# Designing a minibinder for a CC2985 family antidote protein

The target is an addiction module antidote protein of the CC2985 family, from the Rhizobium/Agrobacterium group.

Target sequence, possibly one domain of the protein: MASSANLGQHLESYVDELVKSGRYNSRSEVLREGVRLVEEREKRLMVLDAALARGLADVEAGRFKPIEEVAARLKAKYAAMAKDGGK

Starting binder, 76 residues in three helices: DDDDADAASDNFFAMVDELVALARSLGDDAAADGLAEYATNGDGSVSFAEAMRFLVSFIRFLRRQLRRQLRRQRRQ

Backbone model:
Amino acid sequence: MASSANLGQHLESYVDELVKSGRYNSRSEVLREGVRLVEEREKRLMVLDAALARGLADVEAGRFKPIEEVAARLKAKYAAMAKDGGK
Amino acid sequence: DDDDADAASDNFFAMVDELVALARSLGDDAAADGLAEYATNGDGSVSFAEAMRFLVSFIRFLRRQLRRQLRRQRRQ
Repeated sequence: MASSANLGQHLESYVDELVKSGRYNSRSEVLREGVRLVEEREKRLMVLDAALARGLADVEAGRFKPIEEVAARLKAKYAAMAKDGGK
Repeated sequence: DDDDADAASDNFFAMVDELVALARSLGDDAAADGLAEYATNGDGSVSFAEAMRFLVSFIRFLRRQLRRQLRRQRRQ
């Protein structure tokens, strides 16, 4: 979309910096990527809403593991992430 | 059925992971850390149902914060 969208002074300056630095080829490329990121976030929120609805249905039907088992999996994941980030 | 319970556990795990990431993306590291600690301290004192209801409240909180950020950006 070759538009004259008004981003405000701060965002226009930032977009100019990104293009001048060579990180992006044009203003249009920056804007397209920005819209793509917004679309991605909105889709993730929709998926999350569906997951919550499914989770509540699982609770009503008794479909779940003991919370201790689920918590152990999360604890192991976050410990692994800290190790990877810790060097 | 164990297959259904495994799927429910996977779903809960994925939701916690996504909500932690969303809180961090909004700059609320305290909320992200609090959720991670809440979810990992499952020692049987909180039922799965209670944990699920907490997640519902948590996402509602984050959605309000996101909408507030978007409104502020629109107004400049």

The site is mostly helical. Target Leu48, Leu52, Val59, Ile67, Val70, Leu74 and Tyr78 offer nonpolar surface, accompanied by charged residues such as Arg44, Arg54, Lys65 and Arg73. None of these binders was made or assayed; structures and outcomes alike are computed.

Every mutation is in the binder. Each variant is built on, and compared with, the incumbent, meaning the best design so far.

## 1. N11V

Problem: What happens when N11V replaces an amide with a nonpolar side chain in helix 1?

Solution: The variant ranks lower and is dropped. Binder Asn11 hydrogen-bonds to target Arg54 and the backbone of target Ala51. Valine's side chain can do neither, a plausible cause, although the variant cannot be placed reliably on the target.

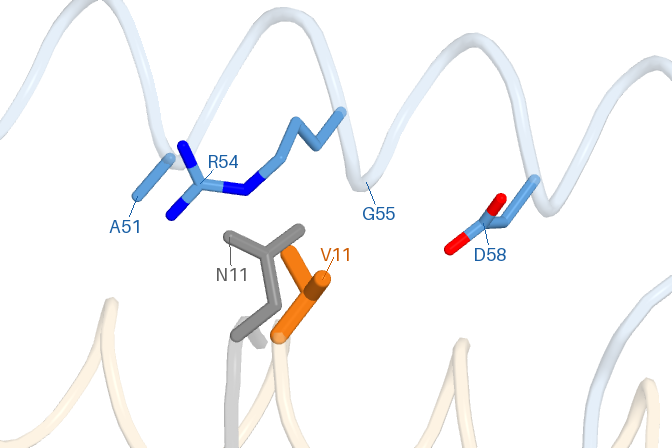
N11V beside target Ala51, Arg54, Gly55 and Asp58, with the old side chain gray, the new one orange and target residues blue. Here and below, any dashes link polar atoms that lie close in one sampled model; the discussion ignores those that don't recur across predictions.

## 2. A8R

Problem: How does A8R, also in helix 1, fare?

Solution: It is expected to hurt, so alanine stays. Binder Ala8 rests against target Asp58. Arginine offers a complementary charge but may be too bulky here; its own contacts are uncertain.

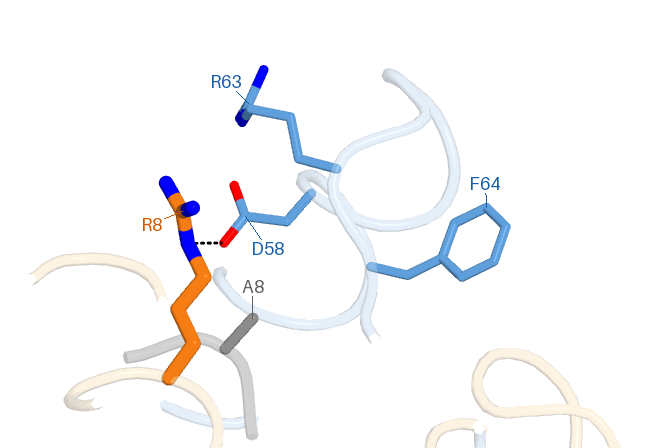
A8R with target Asp58, Arg63 and Phe64.

## 3. D10Y+G42N

Problem: What follows from D10Y+G42N, in helix 1 and a loop?

Solution: The pair ranks lower, and the start remains the incumbent. Binder Asp10 forms a salt bridge with target Arg73, while binder Gly42 grazes target Ile67, Glu68 and Ala71. Losing the bridge may matter, but the new arrangement is uncertain and neither mutation is isolated.

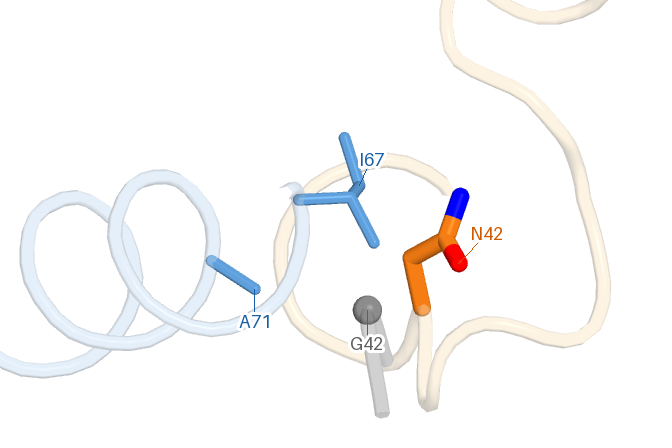
G42N with target Ile67 and Ala71.

## 4. I59S

Problem: I59S puts a small polar residue in helix 3. What is the effect?

Solution: This variant ranks higher and becomes the incumbent. Binder Ile59 lies against target Leu48 and Leu52, which serine hardly reaches. Binder Phe13 trades target Lys77 for Val70, and binder Phe12 loses target Ile67. These contacts do not readily explain the gain.

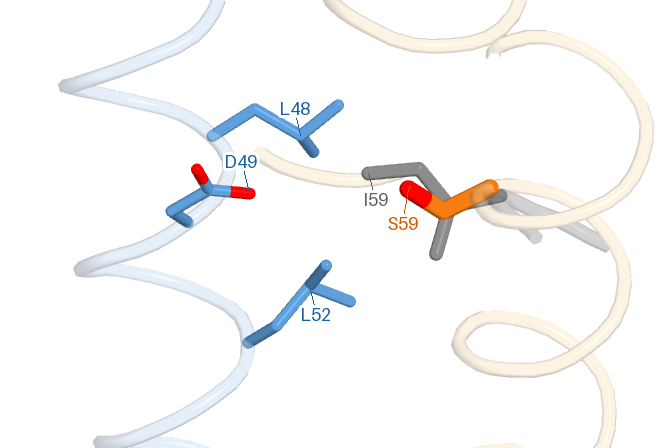
I59S with target Leu48, Asp49 and Leu52.

## 5. G42L

Problem: How does the loop mutation G42L compare?

Solution: It is expected to help and is carried forward. Where glycine only skims target Glu68 and Ala71, leucine settles against target Ile67, probably covering nonpolar surface. Binder Phe12 also regains that isoleucine, and binder Met52 meets target Leu52, though binder Phe13 and Phe48 lose target Val70.

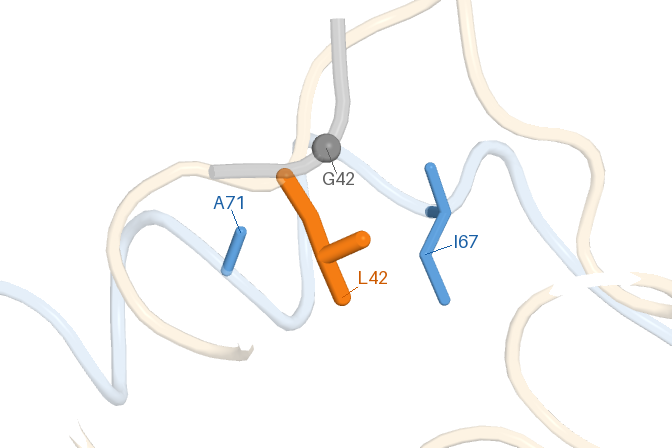
G42L with target Ile67 and Ala71.

## 6. R24W

Problem: What does R24W do in helix 1?

Solution: The ranking is about level, and the incumbent stands. Binder Arg24 has no lasting target contact, whereas tryptophan reaches target Lys87. That residue ends the chain and may be too mobile to offer much.

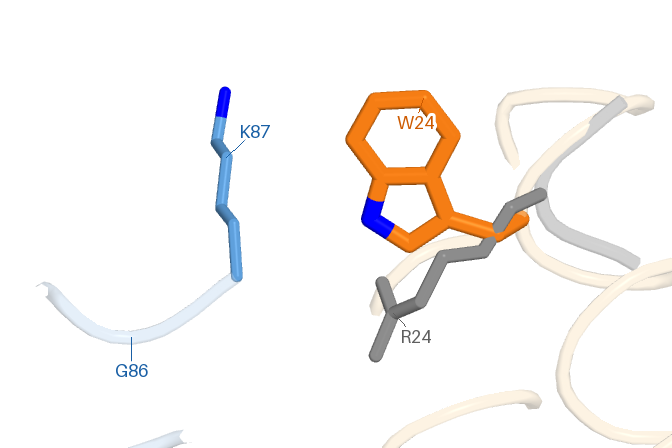
R24W with target Gly86 and Lys87.

## 7. L42F

Problem: Does an aromatic ring in the loop, L42F, change the ranking?

Solution: Hardly, so leucine stays. Phenylalanine keeps the contact with target Ile67 and adds target Ala71. Covering the isoleucine may be what counts, and either hydrophobic residue manages it.

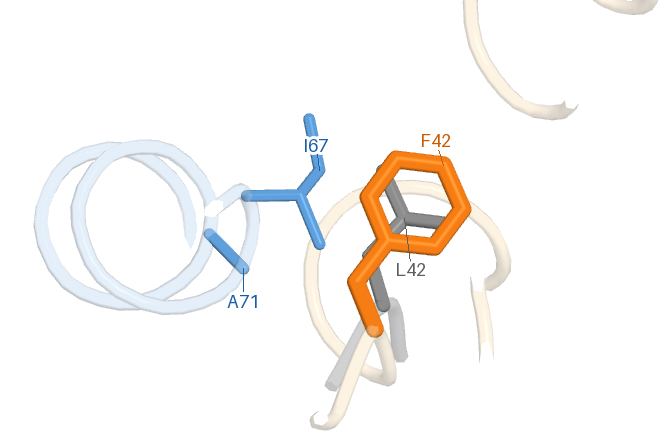
L42F with target Ile67 and Ala71.

## 8. G44F

Problem: What about G44F, further along the loop?

Solution: It ranks about the same and is not kept. Phenylalanine leans on target Glu68, which glycine only brushes, while binder Phe48 loses target Ile67. A charged partner probably offers the ring little.

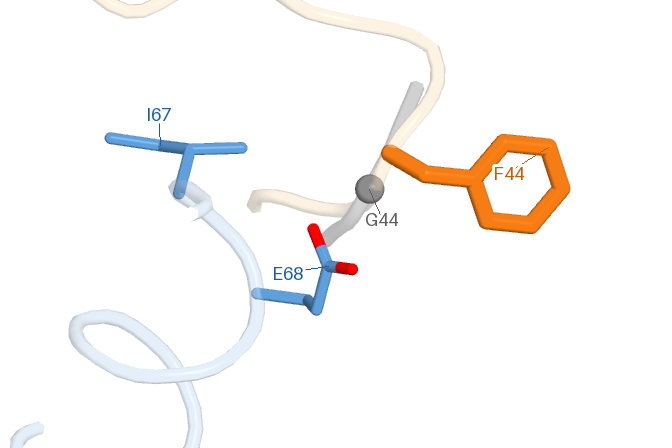
G44F with target Ile67 and Glu68.

## 9. A36I

Problem: A36I enlarges a side chain in helix 2. How does it rank?

Solution: Higher, making it the new incumbent. Both alanine and isoleucine contact target Tyr78. The partner is unchanged, so the benefit plausibly comes from covering more of its ring.

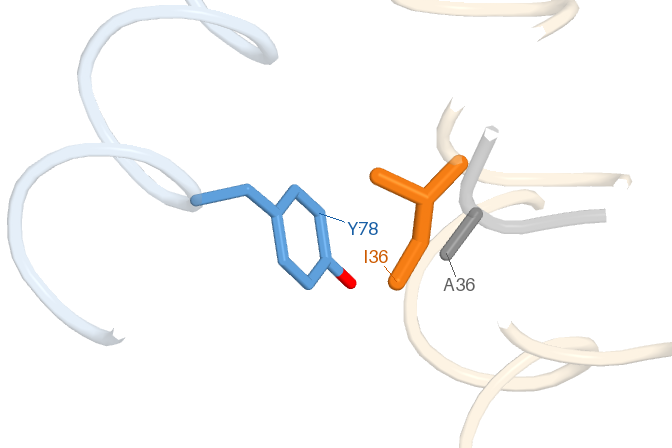
A36I with target Tyr78.

## 10. M15I+V16M

Problem: What results from changing two neighbors in helix 1, M15I+V16M?

Solution: Together they are expected to help, and both are kept. Binder Ile15 retains methionine's partners, target Ala51 and Leu52. Binder Met16 keeps valine's contact with target Leu74 and extends to Tyr78.

Nearby, binder Phe12 gains target Leu74, binder Glu18 gains target Leu48, and binder Phe13 exchanges target Lys77 for Val70. The helix seems to fit the nonpolar surface more closely, but neither mutation can take the credit alone.

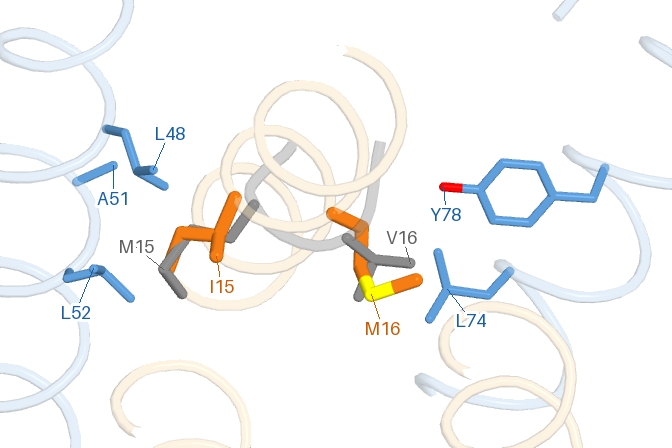
M15I+V16M with target Leu48, Ala51, Leu52, Leu74 and Tyr78.

## 11. S25T

Problem: S25T adds a methyl group in helix 1. What follows?

Solution: Little changes in rank, and serine stays. It only just reaches target Arg41, and threonine has no consistent partner, suggesting a peripheral position.

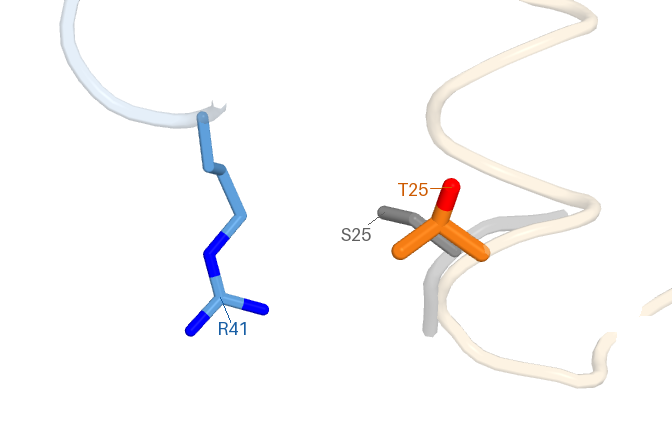
S25T with target Arg41.

## 12. I15L

Problem: How does an exchange of isomers in helix 1, I15L, fare?

Solution: Leucine ranks lower, so isoleucine remains. Both contact target Ala51 and Leu52, so the partners alone do not explain the difference. Branching nearer the backbone may fit this spot better.

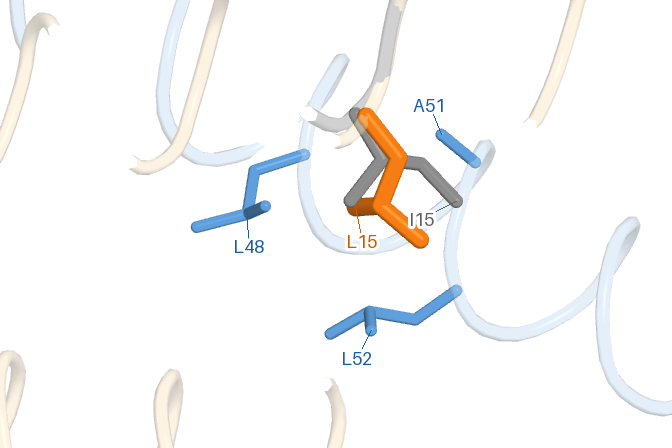
I15L with target Leu48, Ala51 and Leu52.

## 13. D2E

Problem: What is the effect of lengthening an acid early in helix 1 with D2E?

Solution: It is predicted to be neutral and is set aside. Either acid forms a salt bridge with target Lys65, so the extra reach appears unnecessary.

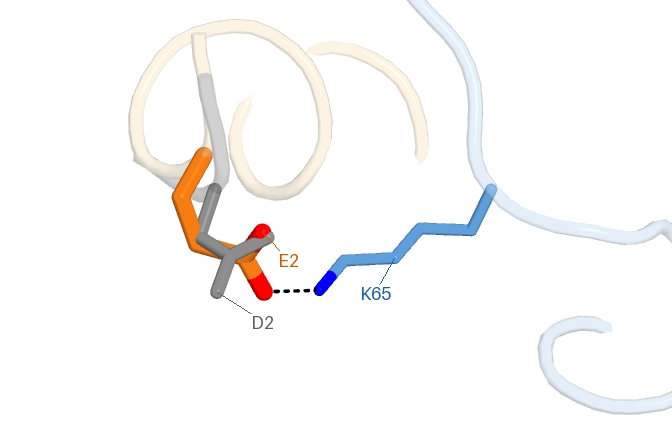
D2E with target Lys65.

## 14. F12N+E18D

Problem: Where does F12N+E18D, both in helix 1, rank?

Solution: Far lower, and the incumbent is retained. Binder Phe12 sits against target Val70 and Leu74, whereas asparagine merely grazes the valine. Binder Glu18 forms a salt bridge with target Arg44 and lies along target Leu48; the shorter aspartate loses the bridge and only skims target Val47 and Leu48.

Binder Phe13 also shifts from target Val70 to Lys77, and binder Ala51 loses target Ile67. Lost nonpolar packing and lost charge pairing could both contribute, in unknown shares.

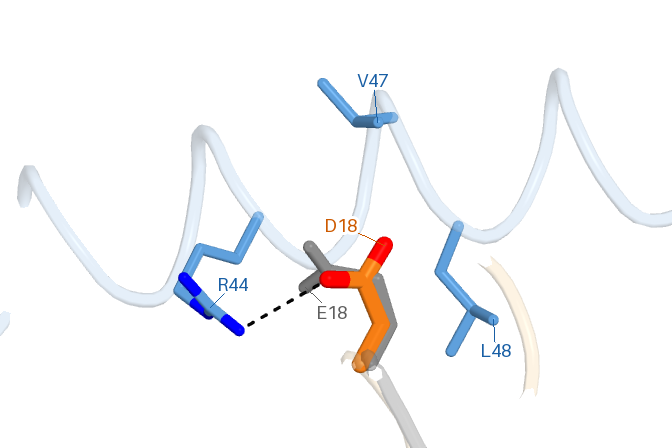
E18D with target Arg44, Val47 and Leu48.

## 15. N41S+D43N

Problem: What comes of N41S+D43N, where helix 2 meets the loop?

Solution: The result is a near tie, and neither is adopted. Position 41 gives up a faint contact with target Lys75, while position 43 brushes target Ile67 and Glu68 either way. Binder Ala51 loses target Ile67 at no evident cost.

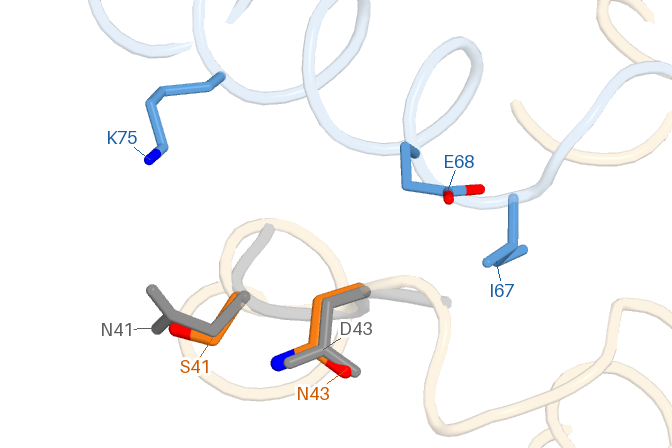
N41S+D43N with target Ile67, Glu68 and Lys75.

## 16. I36Y+Q76S

Problem: How does I36Y+Q76S, in helix 2 and at the binder's tail, compare?

Solution: It ranks alongside the incumbent, which stays. Binder Tyr36 still meets target Tyr78, suggesting that either large side chain can serve. The tail's light contacts move from target Gly8, Gln9 and His10 to Leu7, Gly8 and Gln9, and binder Phe12 loses target Leu74. Offsetting effects remain possible.

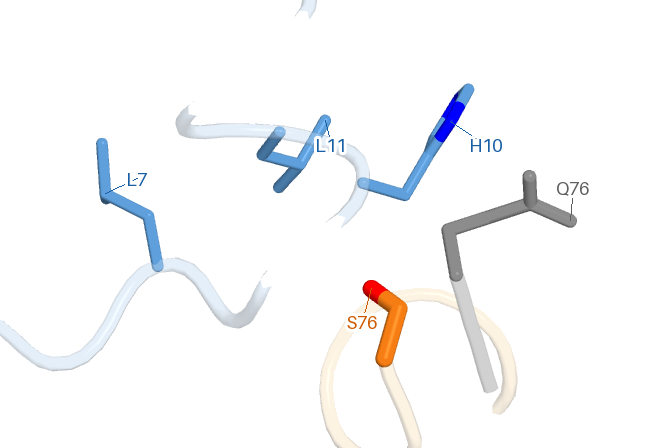
Q76S with target Leu7, His10 and Leu11.

## 17. G44R

Problem: What does a positive charge in the loop, G44R, bring?

Solution: No clear change is expected, so glycine remains. Arginine turns a marginal contact with target Glu68 into packing, but no salt bridge appears. As with phenylalanine, reaching this glutamate seems to add little.

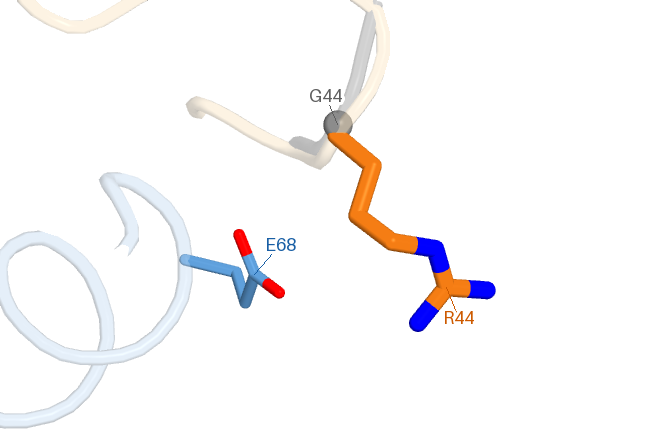
G44R with target Glu68.

## 18. D6N

Problem: D6N removes a charge from helix 1. What happens?

Solution: The ranking holds roughly steady, and aspartate is kept. Its salt bridge with target Lys65 fades to a slight touch, and binder Arg63 loses a hydrogen bond to the backbone of target Leu45. Binder Asp2, which pairs with the same lysine, may compensate.

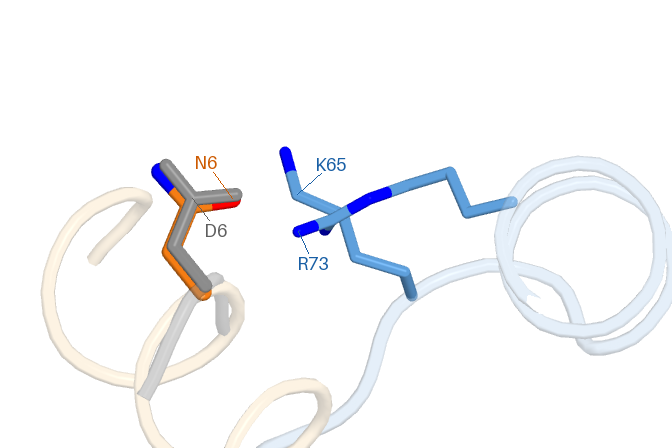
D6N with target Lys65 and Arg73.

## What the target wants

The best design carries M15I+V16M+A36I+G42L+I59S. It ranks far higher than the start, and its interface is predicted with confidence.

Final sequence: DDDDADAASDNFFAIMDELVALARSLGDDAAADGLIEYATNLDGSVSFAEAMRFLVSFSRFLRRQLRRQLRRQRRQ

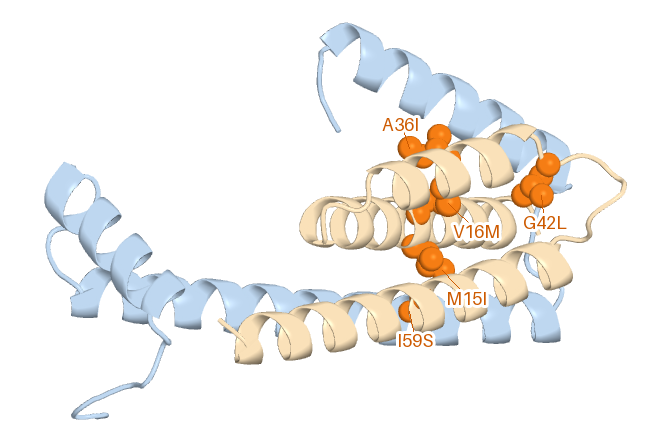
The final complex, with the target pale blue, the binder pale orange and side chains that differ from the start as orange spheres.

The predictions favor a hydrophobic face on helix 1: binder Phe12 and Phe13 against target Val70 and Leu74, binder Ile15 against target Ala51 and Leu52, and binder Met16 against target Leu74 and Tyr78. They also favor substantial nonpolar side chains at binder position 36, over target Tyr78, and position 42, over target Ile67. In helix 3, binder Phe48, Met52 and Val56 supply further modelled packing, though they are never varied, and position 59 prefers serine to isoleucine.

Around this core, the predictions support keeping binder Asn11 for hydrogen bonding and a small residue at position 8. Paired mutations give more tentative support to binder Asp10 and Glu18, opposite target Arg73 and Arg44. The changes to avoid are N11V, A8R, I15L, D10Y+G42N and especially F12N+E18D, while added contact with target Glu68 or Lys87 brings no predicted benefit.